The target is a DUF3102 domain-containing protein from Pseudomonas.

Target sequence: MAIKISGAPRQFDENELKARQAKHHHMYRETSACTQLIRGGHPLDLFQRVVTAAKSGLEIAAKYPVSLEPMAYSLYMMKSVEEQESDLAAIDAEVRIAYIEELKQEHADYQERLYAQLVESEERKQQEKAETAKQKVLTELRKQSMSCYSQLQIPES

Starting binder, a minibinder: MEEEFMRLLREYSRPSKRYFELERRYRELFNNSPDSDDEAVAEELAAIRAEIEANQAEIERVARELQELVDEAIAA

Here is the predicted structure of the unmutated complex.
């Protein structure tokens, strides 16, 4: 049996999973995902809400936009450590699920391609056997036809 | 305090709009190619990151002043 498939499907690699999770952690920390938006209808309202959040330990998020549009004053504050840890755990779970699904799909693809090759190989093998058997029968029939009649007699010219 | 708060927010507004746009583009590019080893994608991510960092010092100064104002209000 000749197998033509190049390569093999990947196995679960804990280091690859950790690398993927680390990339998503980096994105979480480098974007506004680790922050929350504080809004107020007017400047005093926003200020009071920011002070209230700061009393609970939150800090103004230094890298993120503010809005000064009428009726839409806002700024970003960092999420609590506890909330960030919860978010990161959820990210880890989602990345793991996606990685496993990717591996499952790859394994299924390889299995299907191998099955197709095995079927093709078996069909070719059966066709070769049938052709060989047919040629043996035809050879015997030719032999019978050559021996059936009296030898042709041809007068001299 | 409220007047100073608003003054600082106005000072922050223009550079923060640029930062937000760059951060959005960074996130979108990453989400479309999160585990790609594509060199072109990596170069674009690095270029966006560099522009974010160049804008950062102005934003951080104003954010620090805002935090100090808030801390002062808490102590009062």
């Amino acid at each position: 049996m000749a197998i033509k498939i190049s390569g093999a499907p990947r196995q679960f690699d804990e280091n690859e999973l950790k690398a993927r999770q680390a990339k998503h952690h980096h994105m979480y920390r480098e974007t506004s995902a680790c922050t929350q938006l504080i809004r107020g209808g007017h400047p005093l309202d926003l200020f009071q809400r920011v002070v209230t959040a700061a009393k609970s330990g939150l800090e103004i998020a230094a890298k993120y936009p503010v809005s000064l549009e009428p009726m839409a004053y806002s700024l970003y504050m960092m999420k609590s450590v506890e909330e960030q840890e919860s978010d990161l755990a959820a990210i880890d779970a989602e990345v793991r699920i996606a990685y496993i699904e990717e591996l499952k799909q790859e394994h299924a693809d390889y299995q299907e391609r191998l099955y197709a090759q095995l079927v093709e190989s078996e069909e070719r093998k059966q066709q070769e056997k049938a052709e060989t058997a047919k040629q043996k029968v035809l050879t015997e029939l030719r032999k019978q036809s050559m021996s059936c009649y009296s030898q042709l007699q041809i007068p001299e010219s | 305090m409220e007047e100073e708060f608003m003054r600082l927010l106005r000072e922050y507004s223009r550079p923060s709009k640029r930062y937000f746009e760059l951060e959005r583009r960074y996130r979108e590019l990453f989400n479309n190619s999160p585990d790609s080893d594509d060199e072109a994608v990596a170069e674009e991510l690095a270029a966006i990151r560099a522009e974010i960092e160049a804008n950062q010092a102005e934003i951080e100064r104003v954010a620090r002043e805002l935090q100090e104002l808030v801390d002062e209000a808490i102590a009062a």

Everything said here about structure and binding is predicted by scoring computer-modelled interfaces; nothing has been measured.

## L66V

The working design is at first the starting binder. The first candidate changes Leu66, in the binder's second helix, which only grazes the target's Ile60. The substitution, L66V, is predicted to leave binding about where it was, so the working design stays. Val66 rests more firmly on Ile60, while the binder's Phe5 loses the target's Leu75. Both side chains are aliphatic and similar in size, which probably explains the small effect.

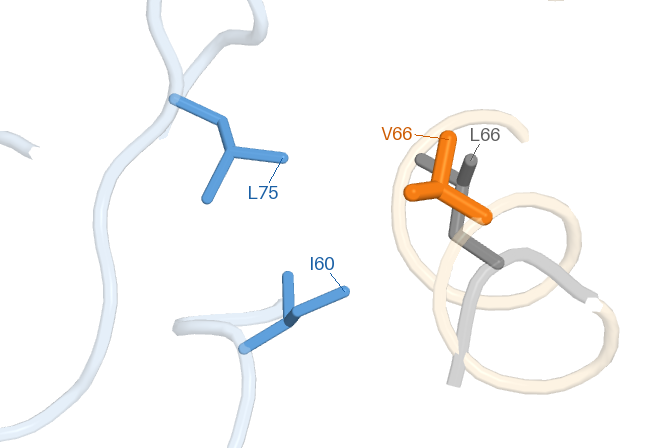
Close-up of L66V near the target's Ile60 and Leu75, with the old side chain in gray, the new one in orange and the target's residues in blue. Throughout, dashed lines are the polar contacts of just the one model drawn; the text goes by what most predictions agree on, which may be fewer bonds.

## R27H, E60L and A73G

Three substitutions come together. In the first helix, Arg27 touches the target's Met27 and hydrogen-bonds to its Ser32. In the second, Glu60 lies loosely near the target's Ala62 and Lys63, and Ala73 sits against its Phe47. The candidate scores below the working design, which is kept. The variant's placement is too uncertain for new contacts to be read, and the loss can't be assigned to any one change. Glycine's tendency to loosen helices may contribute.

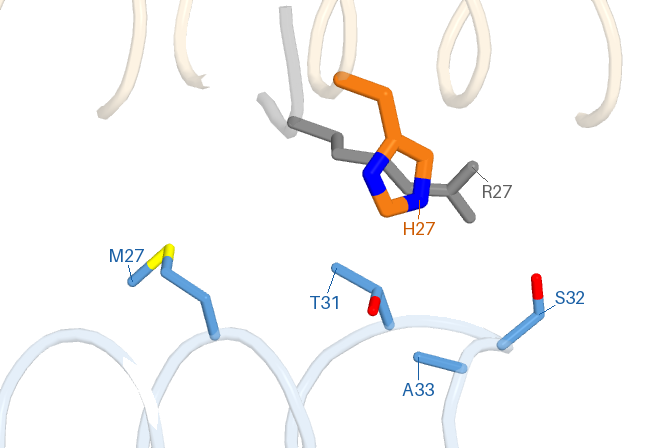
Close-up of R27H with the target's Met27, Thr31, Ser32 and Ala33.

## Y26W

Tyr26, in the binder's first helix, lies against the target's Met27. This candidate exchanges one aromatic residue for a larger one, Y26W. It scores level with the working design, which goes forward unchanged. Trp26 keeps Met27 and adds the target's His26 and Thr31. Those extra contacts bring no predicted gain, and the contacts alone don't show why.

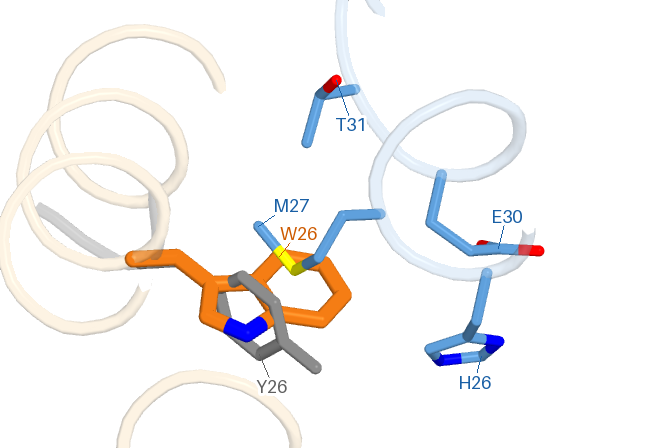
Close-up of Y26W beside the target's His26, Met27, Glu30 and Thr31.

## F30W, L66W and I74Y

This candidate enlarges three side chains at once. Phe30, in the first helix, touches the target's His24 and Met27; Leu66 grazes its Ile60; and Ile74, near the end of the second helix, rests on its Ala54 and Lys55. Together the substitutions are predicted to diminish binding, and the working design stays. The model gives no dependable placement for the new residues. Added bulk may fit poorly at one or more of these sites, but the candidate can't show which.

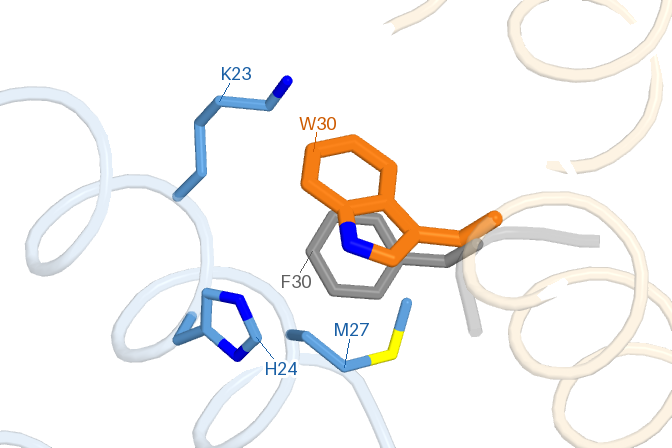
Close-up of F30W, laid onto the earlier design's pose, with the target's Lys23, His24 and Met27.

## P34I

Pro34 sits in the loop between the binder's helices, with only slight contact to the target's Lys23 and His24. The substitution is P34I. The modelled interface neither improves nor deteriorates appreciably, and the working design is retained. Ile34 still just brushes Lys23. A position with so little contact probably has little to lose or gain, even though small new contacts appear elsewhere, from the binder's Ile59 to the target's Ala62 and from Leu69 to Phe47.

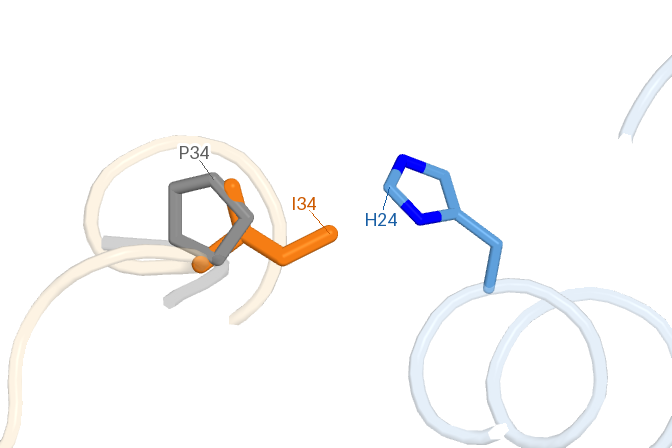
Close-up of P34I near the target's His24.

## I74V

Ile74 rests on the target's Ala54 and Lys55. Here it is changed alone, to the slightly smaller valine: I74V. The modelled interface improves, and this candidate becomes the working design. Val74 keeps both contacts. Elsewhere, the binder's Leu69 gains the target's Phe47 and Tyr26 gains a hydrogen bond to His26, while Phe5 loses Leu75. The local contacts are unchanged, so they don't explain the gain; a better fit of the smaller side chain is only a possibility.

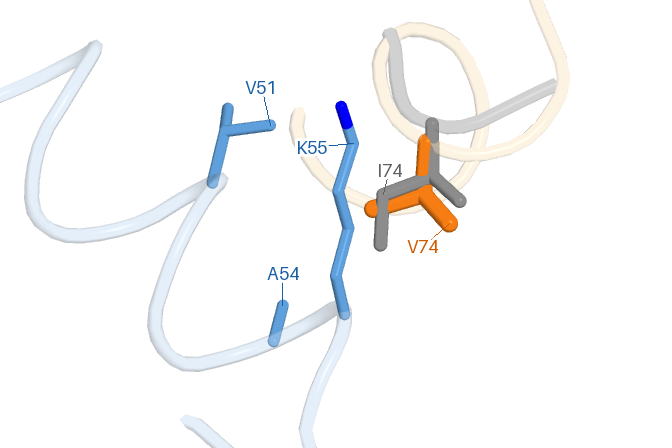
Close-up of I74V with the target's Val51, Ala54 and Lys55.

## S16D

Ser16, in the first helix, sits against the target's Pro65 and hydrogen-bonds to the backbone of Val66. The substitution S16D introduces a negative charge. It makes no clear difference to predicted binding, so the working design is unchanged. Asp16 keeps Pro65 but loses the hydrogen bond. That bond therefore seems to add little here.

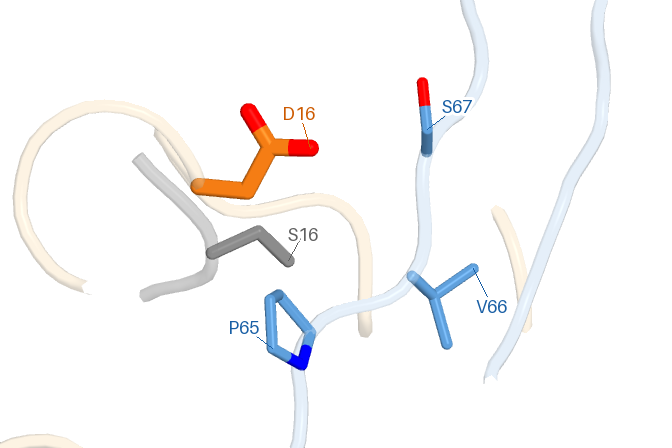
Close-up of S16D with the target's Pro65, Val66 and Ser67.

## E2Q, F5L and L69P

Three more substitutions arrive together. At the start of the first helix, Glu2 touches the target's Leu44, and Phe5 covers Leu46 and Phe47. Leu69, in the second helix, also meets Phe47. The candidate scores below the working design, which remains in place. Gln2 only skims Leu44, Leu5 keeps Phe47 but loses Leu46, and Pro69 still touches Phe47. Proline often disrupts helices and leucine is smaller than phenylalanine, so either change could contribute; their effects aren't separated.

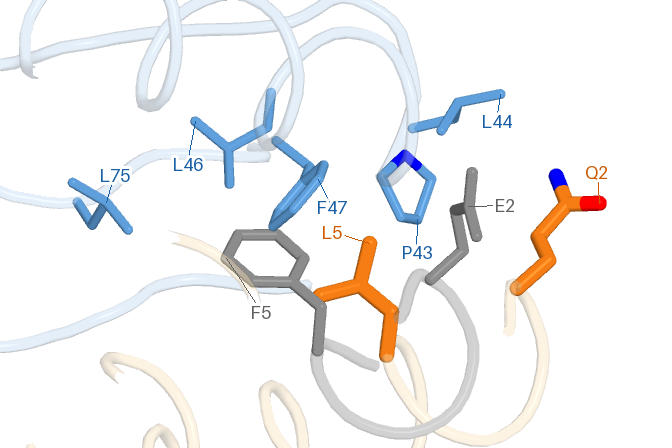
Close-up of F5L and E2Q with the target's Pro43, Leu44, Leu46, Phe47 and Leu75.

## L9R

Leu9, on the first helix, is in contact with three nonpolar target residues: Leu46, Val66 and Leu68. L9R puts a long, charged side chain there. The candidate ranks about even with the working design, which is kept. Arg9 holds Leu68, reaches Pro43 and hydrogen-bonds to the target's Tyr73, but gives up Leu46 and Val66. The new polar contact may offset the lost nonpolar ones.

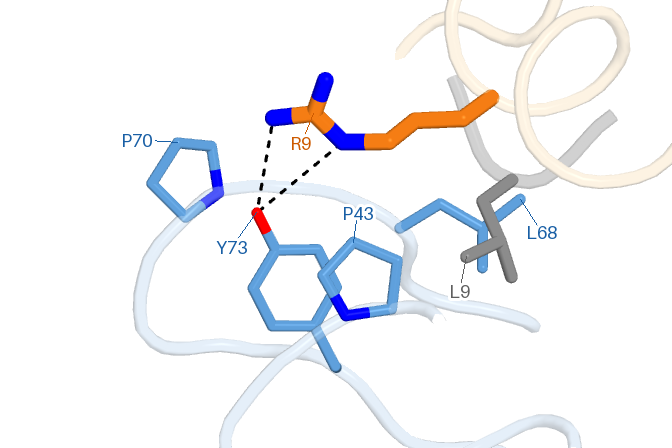
Close-up of L9R, with the old binder laid onto the new pose, and the target's Pro43, Leu68, Pro70 and Tyr73.

## Q67V

Gln67, in the second helix, lies on the target's Ile60 and hydrogen-bonds to that residue's backbone. Q67V removes the polar group. Predicted binding stays much the same, and so does the working design. Val67 still covers Ile60 without the hydrogen bond, while the binder's Tyr12 gains one to the backbone of Ala62. Retained nonpolar contact may be enough to hold the score steady.

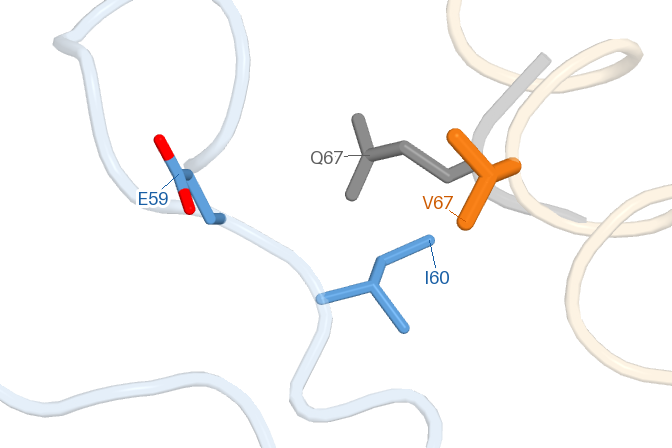
Close-up of Q67V with the target's Glu59 and Ile60.

## E2L

Glu2 returns, this time changed alone. In the working design this charged residue touches the target's Leu44. E2L replaces it with a nonpolar one. The candidate is predicted to boost binding and becomes the working design. Leu2 now covers Pro43, Leu44 and Phe47. Leucine probably suits this greasy patch better than a charged side chain does.

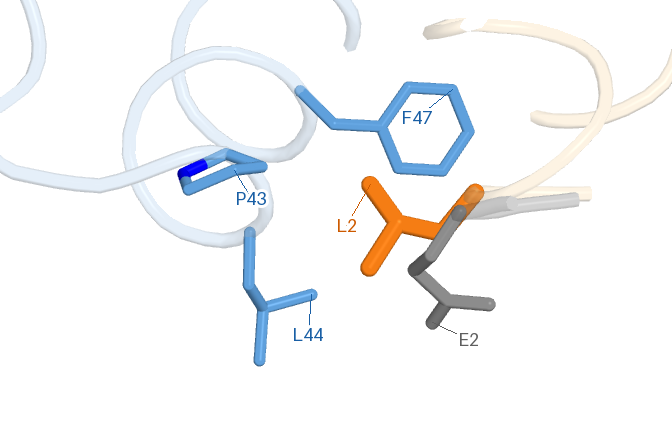
Close-up of E2L against the target's Pro43, Leu44 and Phe47.

## L9A

Leu9 now touches the target's Val66 and Leu68. L9A cuts the side chain back to a single methyl group. The modelled interface deteriorates, and the working design is retained. Ala9 reaches Leu68 but not Val66. The lost nonpolar surface is the likeliest cause, despite a new hydrogen bond from the binder's Ser13 to the backbone of Val66.

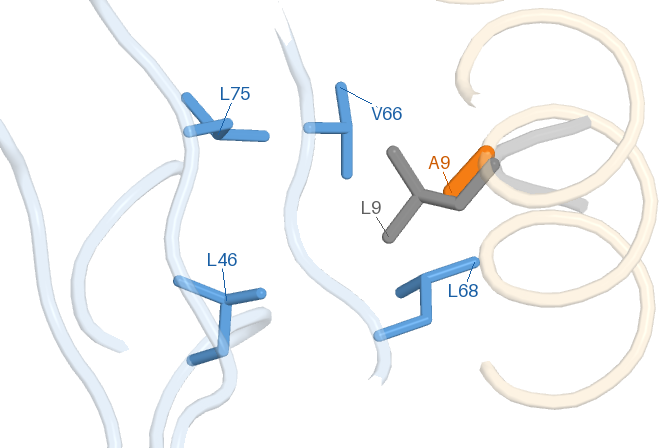
Close-up of L9A with the target's Leu46, Val66, Leu68 and Leu75.

## L2A

The same kind of trimming is applied to Leu2, which covers the target's Pro43, Leu44 and Phe47. The substitution is L2A. This candidate scores below the working design, which stays. Ala2 is left with a faint touch on Leu44. The short side chain probably can't fill the space that leucine occupies.

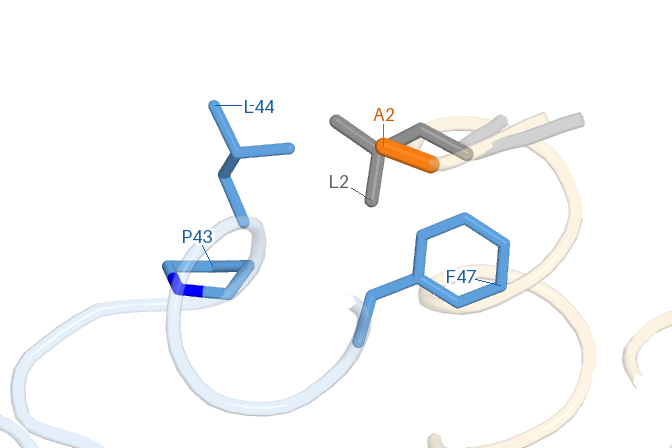
Close-up of L2A with the target's Pro43, Leu44 and Phe47.

## M6Y

Met6, in the first helix, sits against the target's Pro43 and Tyr73. M6Y swaps its flexible chain for an aromatic ring. The change is predicted to diminish binding, so the working design remains. Tyr6 keeps Pro43 but trades Tyr73 for Leu68, and the binder's Tyr12 loses a hydrogen bond to the backbone of Lys63. The stiffer ring may fit less well, though the contacts don't settle the matter.

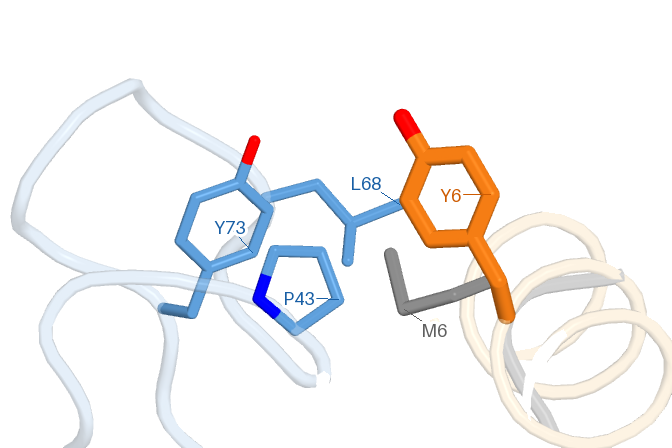
Close-up of M6Y with the target's Pro43, Leu68 and Tyr73.

## S13K, E23K and R27D

Three substitutions on the first helix alter its charges. Ser13 only brushes the target's Val66 and Leu68. Glu23 touches Thr31 and hydrogen-bonds to both the side chain and backbone of Ser32, and Arg27 hydrogen-bonds to Thr31. The modelled interface improves by a wide margin, and this candidate becomes the working design. Lys13 lies on Val66 and Leu68 and forms a salt bridge with the target's Glu69, whereas Lys23 and Asp27 have no steady target contact. The opposite charges of Lys13 and Glu69 may help, but the three effects aren't separated.

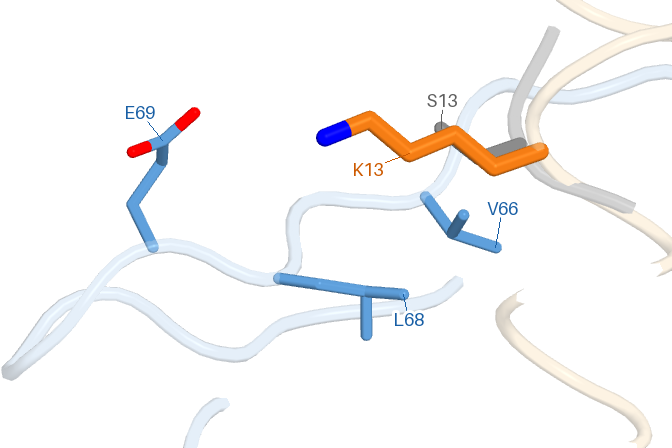
Close-up of S13K with the target's Val66, Leu68 and Glu69.

## L9A, in the new working design

L9A is tried again in the changed surroundings, where Leu9 touches the target's Leu68 and Leu75. Once more the candidate scores below the working design, which is kept. Ala9 holds Leu68 and loses Leu75, while the binder's Lys13 no longer rests on Val66 or Leu68. As before, missing nonpolar bulk is the probable reason.

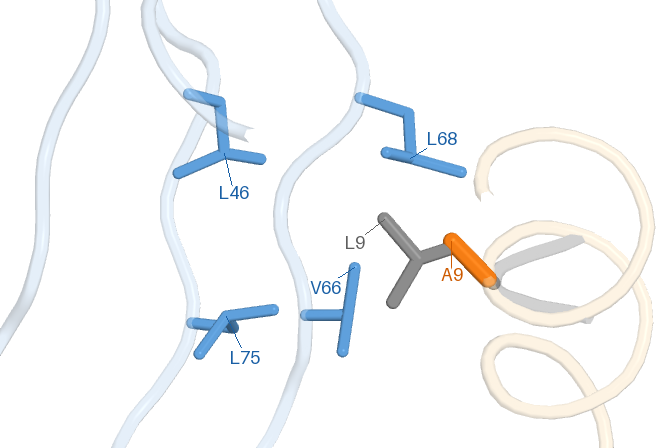
Close-up of L9A in the later design with the target's Leu46, Val66, Leu68 and Leu75.

## F5L, F20Y and E60V

Phe5 now reaches the target's Leu46, Phe47, Val50 and Leu75. Phe20, further along the same helix, covers Lys63, Tyr64 and Pro65, and Glu60 grazes Ala62. All three are replaced together. The candidate scores far below the working design, which stands. Leu5 keeps only Phe47, Tyr20 only Pro65, and Val60 still grazes Ala62; the binder's Leu2 also loses its three contacts. Reduced nonpolar contact probably matters, but no single substitution can be blamed.

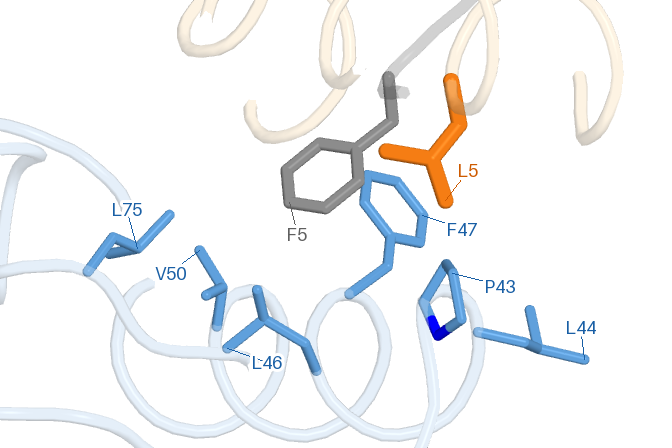
Close-up of F5L with the target's Pro43, Leu44, Leu46, Phe47, Val50 and Leu75.

## The final design

The best design overall is the one carrying I74V, E2L, S13K, E23K and R27D. It is predicted to bind far better than the starting binder.

Final binder: MLEEFMRLLREYKRPSKRYFELKRRYDELFNNSPDSDDEAVAEELAAIRAEIEANQAEIERVARELQELVDEAVAA

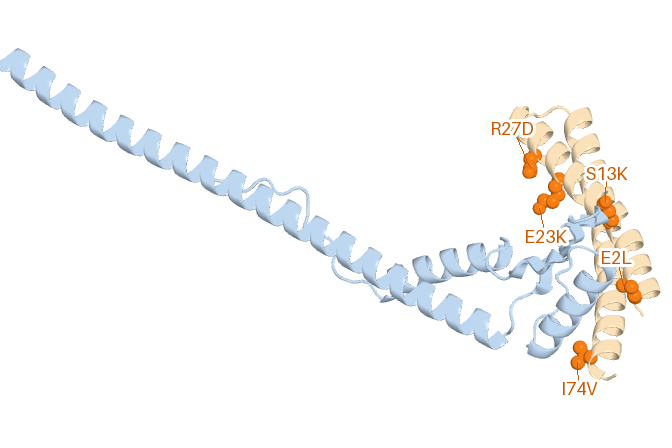
The whole final complex, with the target in pale blue, the binder in pale orange and the side chains that differ from the start as orange spheres.

## What this target wants from a binder

The predictions favor a nonpolar face on the binder's first helix, set against the target's Pro43, Leu44, Leu46, Phe47, Leu68 and Leu75. Position 2 wants leucine: glutamate and alanine both score lower. Position 9 needs a side chain with reach. Alanine fails there twice, while arginine holds level with leucine. Methionine is preferred to tyrosine at position 6. Phenylalanine looks valuable at positions 5 and 20, though its replacements were tested only in combination.

Beside this face, lysine at position 13 can pair with the target's Glu69. It arrived with two other changes, so its own share of the gain is unknown. Those changes gave up hydrogen bonds to the target's Thr31 and Ser32 within a much better-scoring design, which suggests that these bonds are not essential.

On the second helix, position 74 favors valine over isoleucine against the target's Ala54 and Lys55. Positions 66 and 67 accept valine beside Ile60.

The clearest thing to avoid is trimming Leu2 or Leu9 to alanine. Glycine or proline within the second helix, and large aromatic residues at positions 66 and 74, appear only in losing combinations, so they call for caution rather than a firm rule.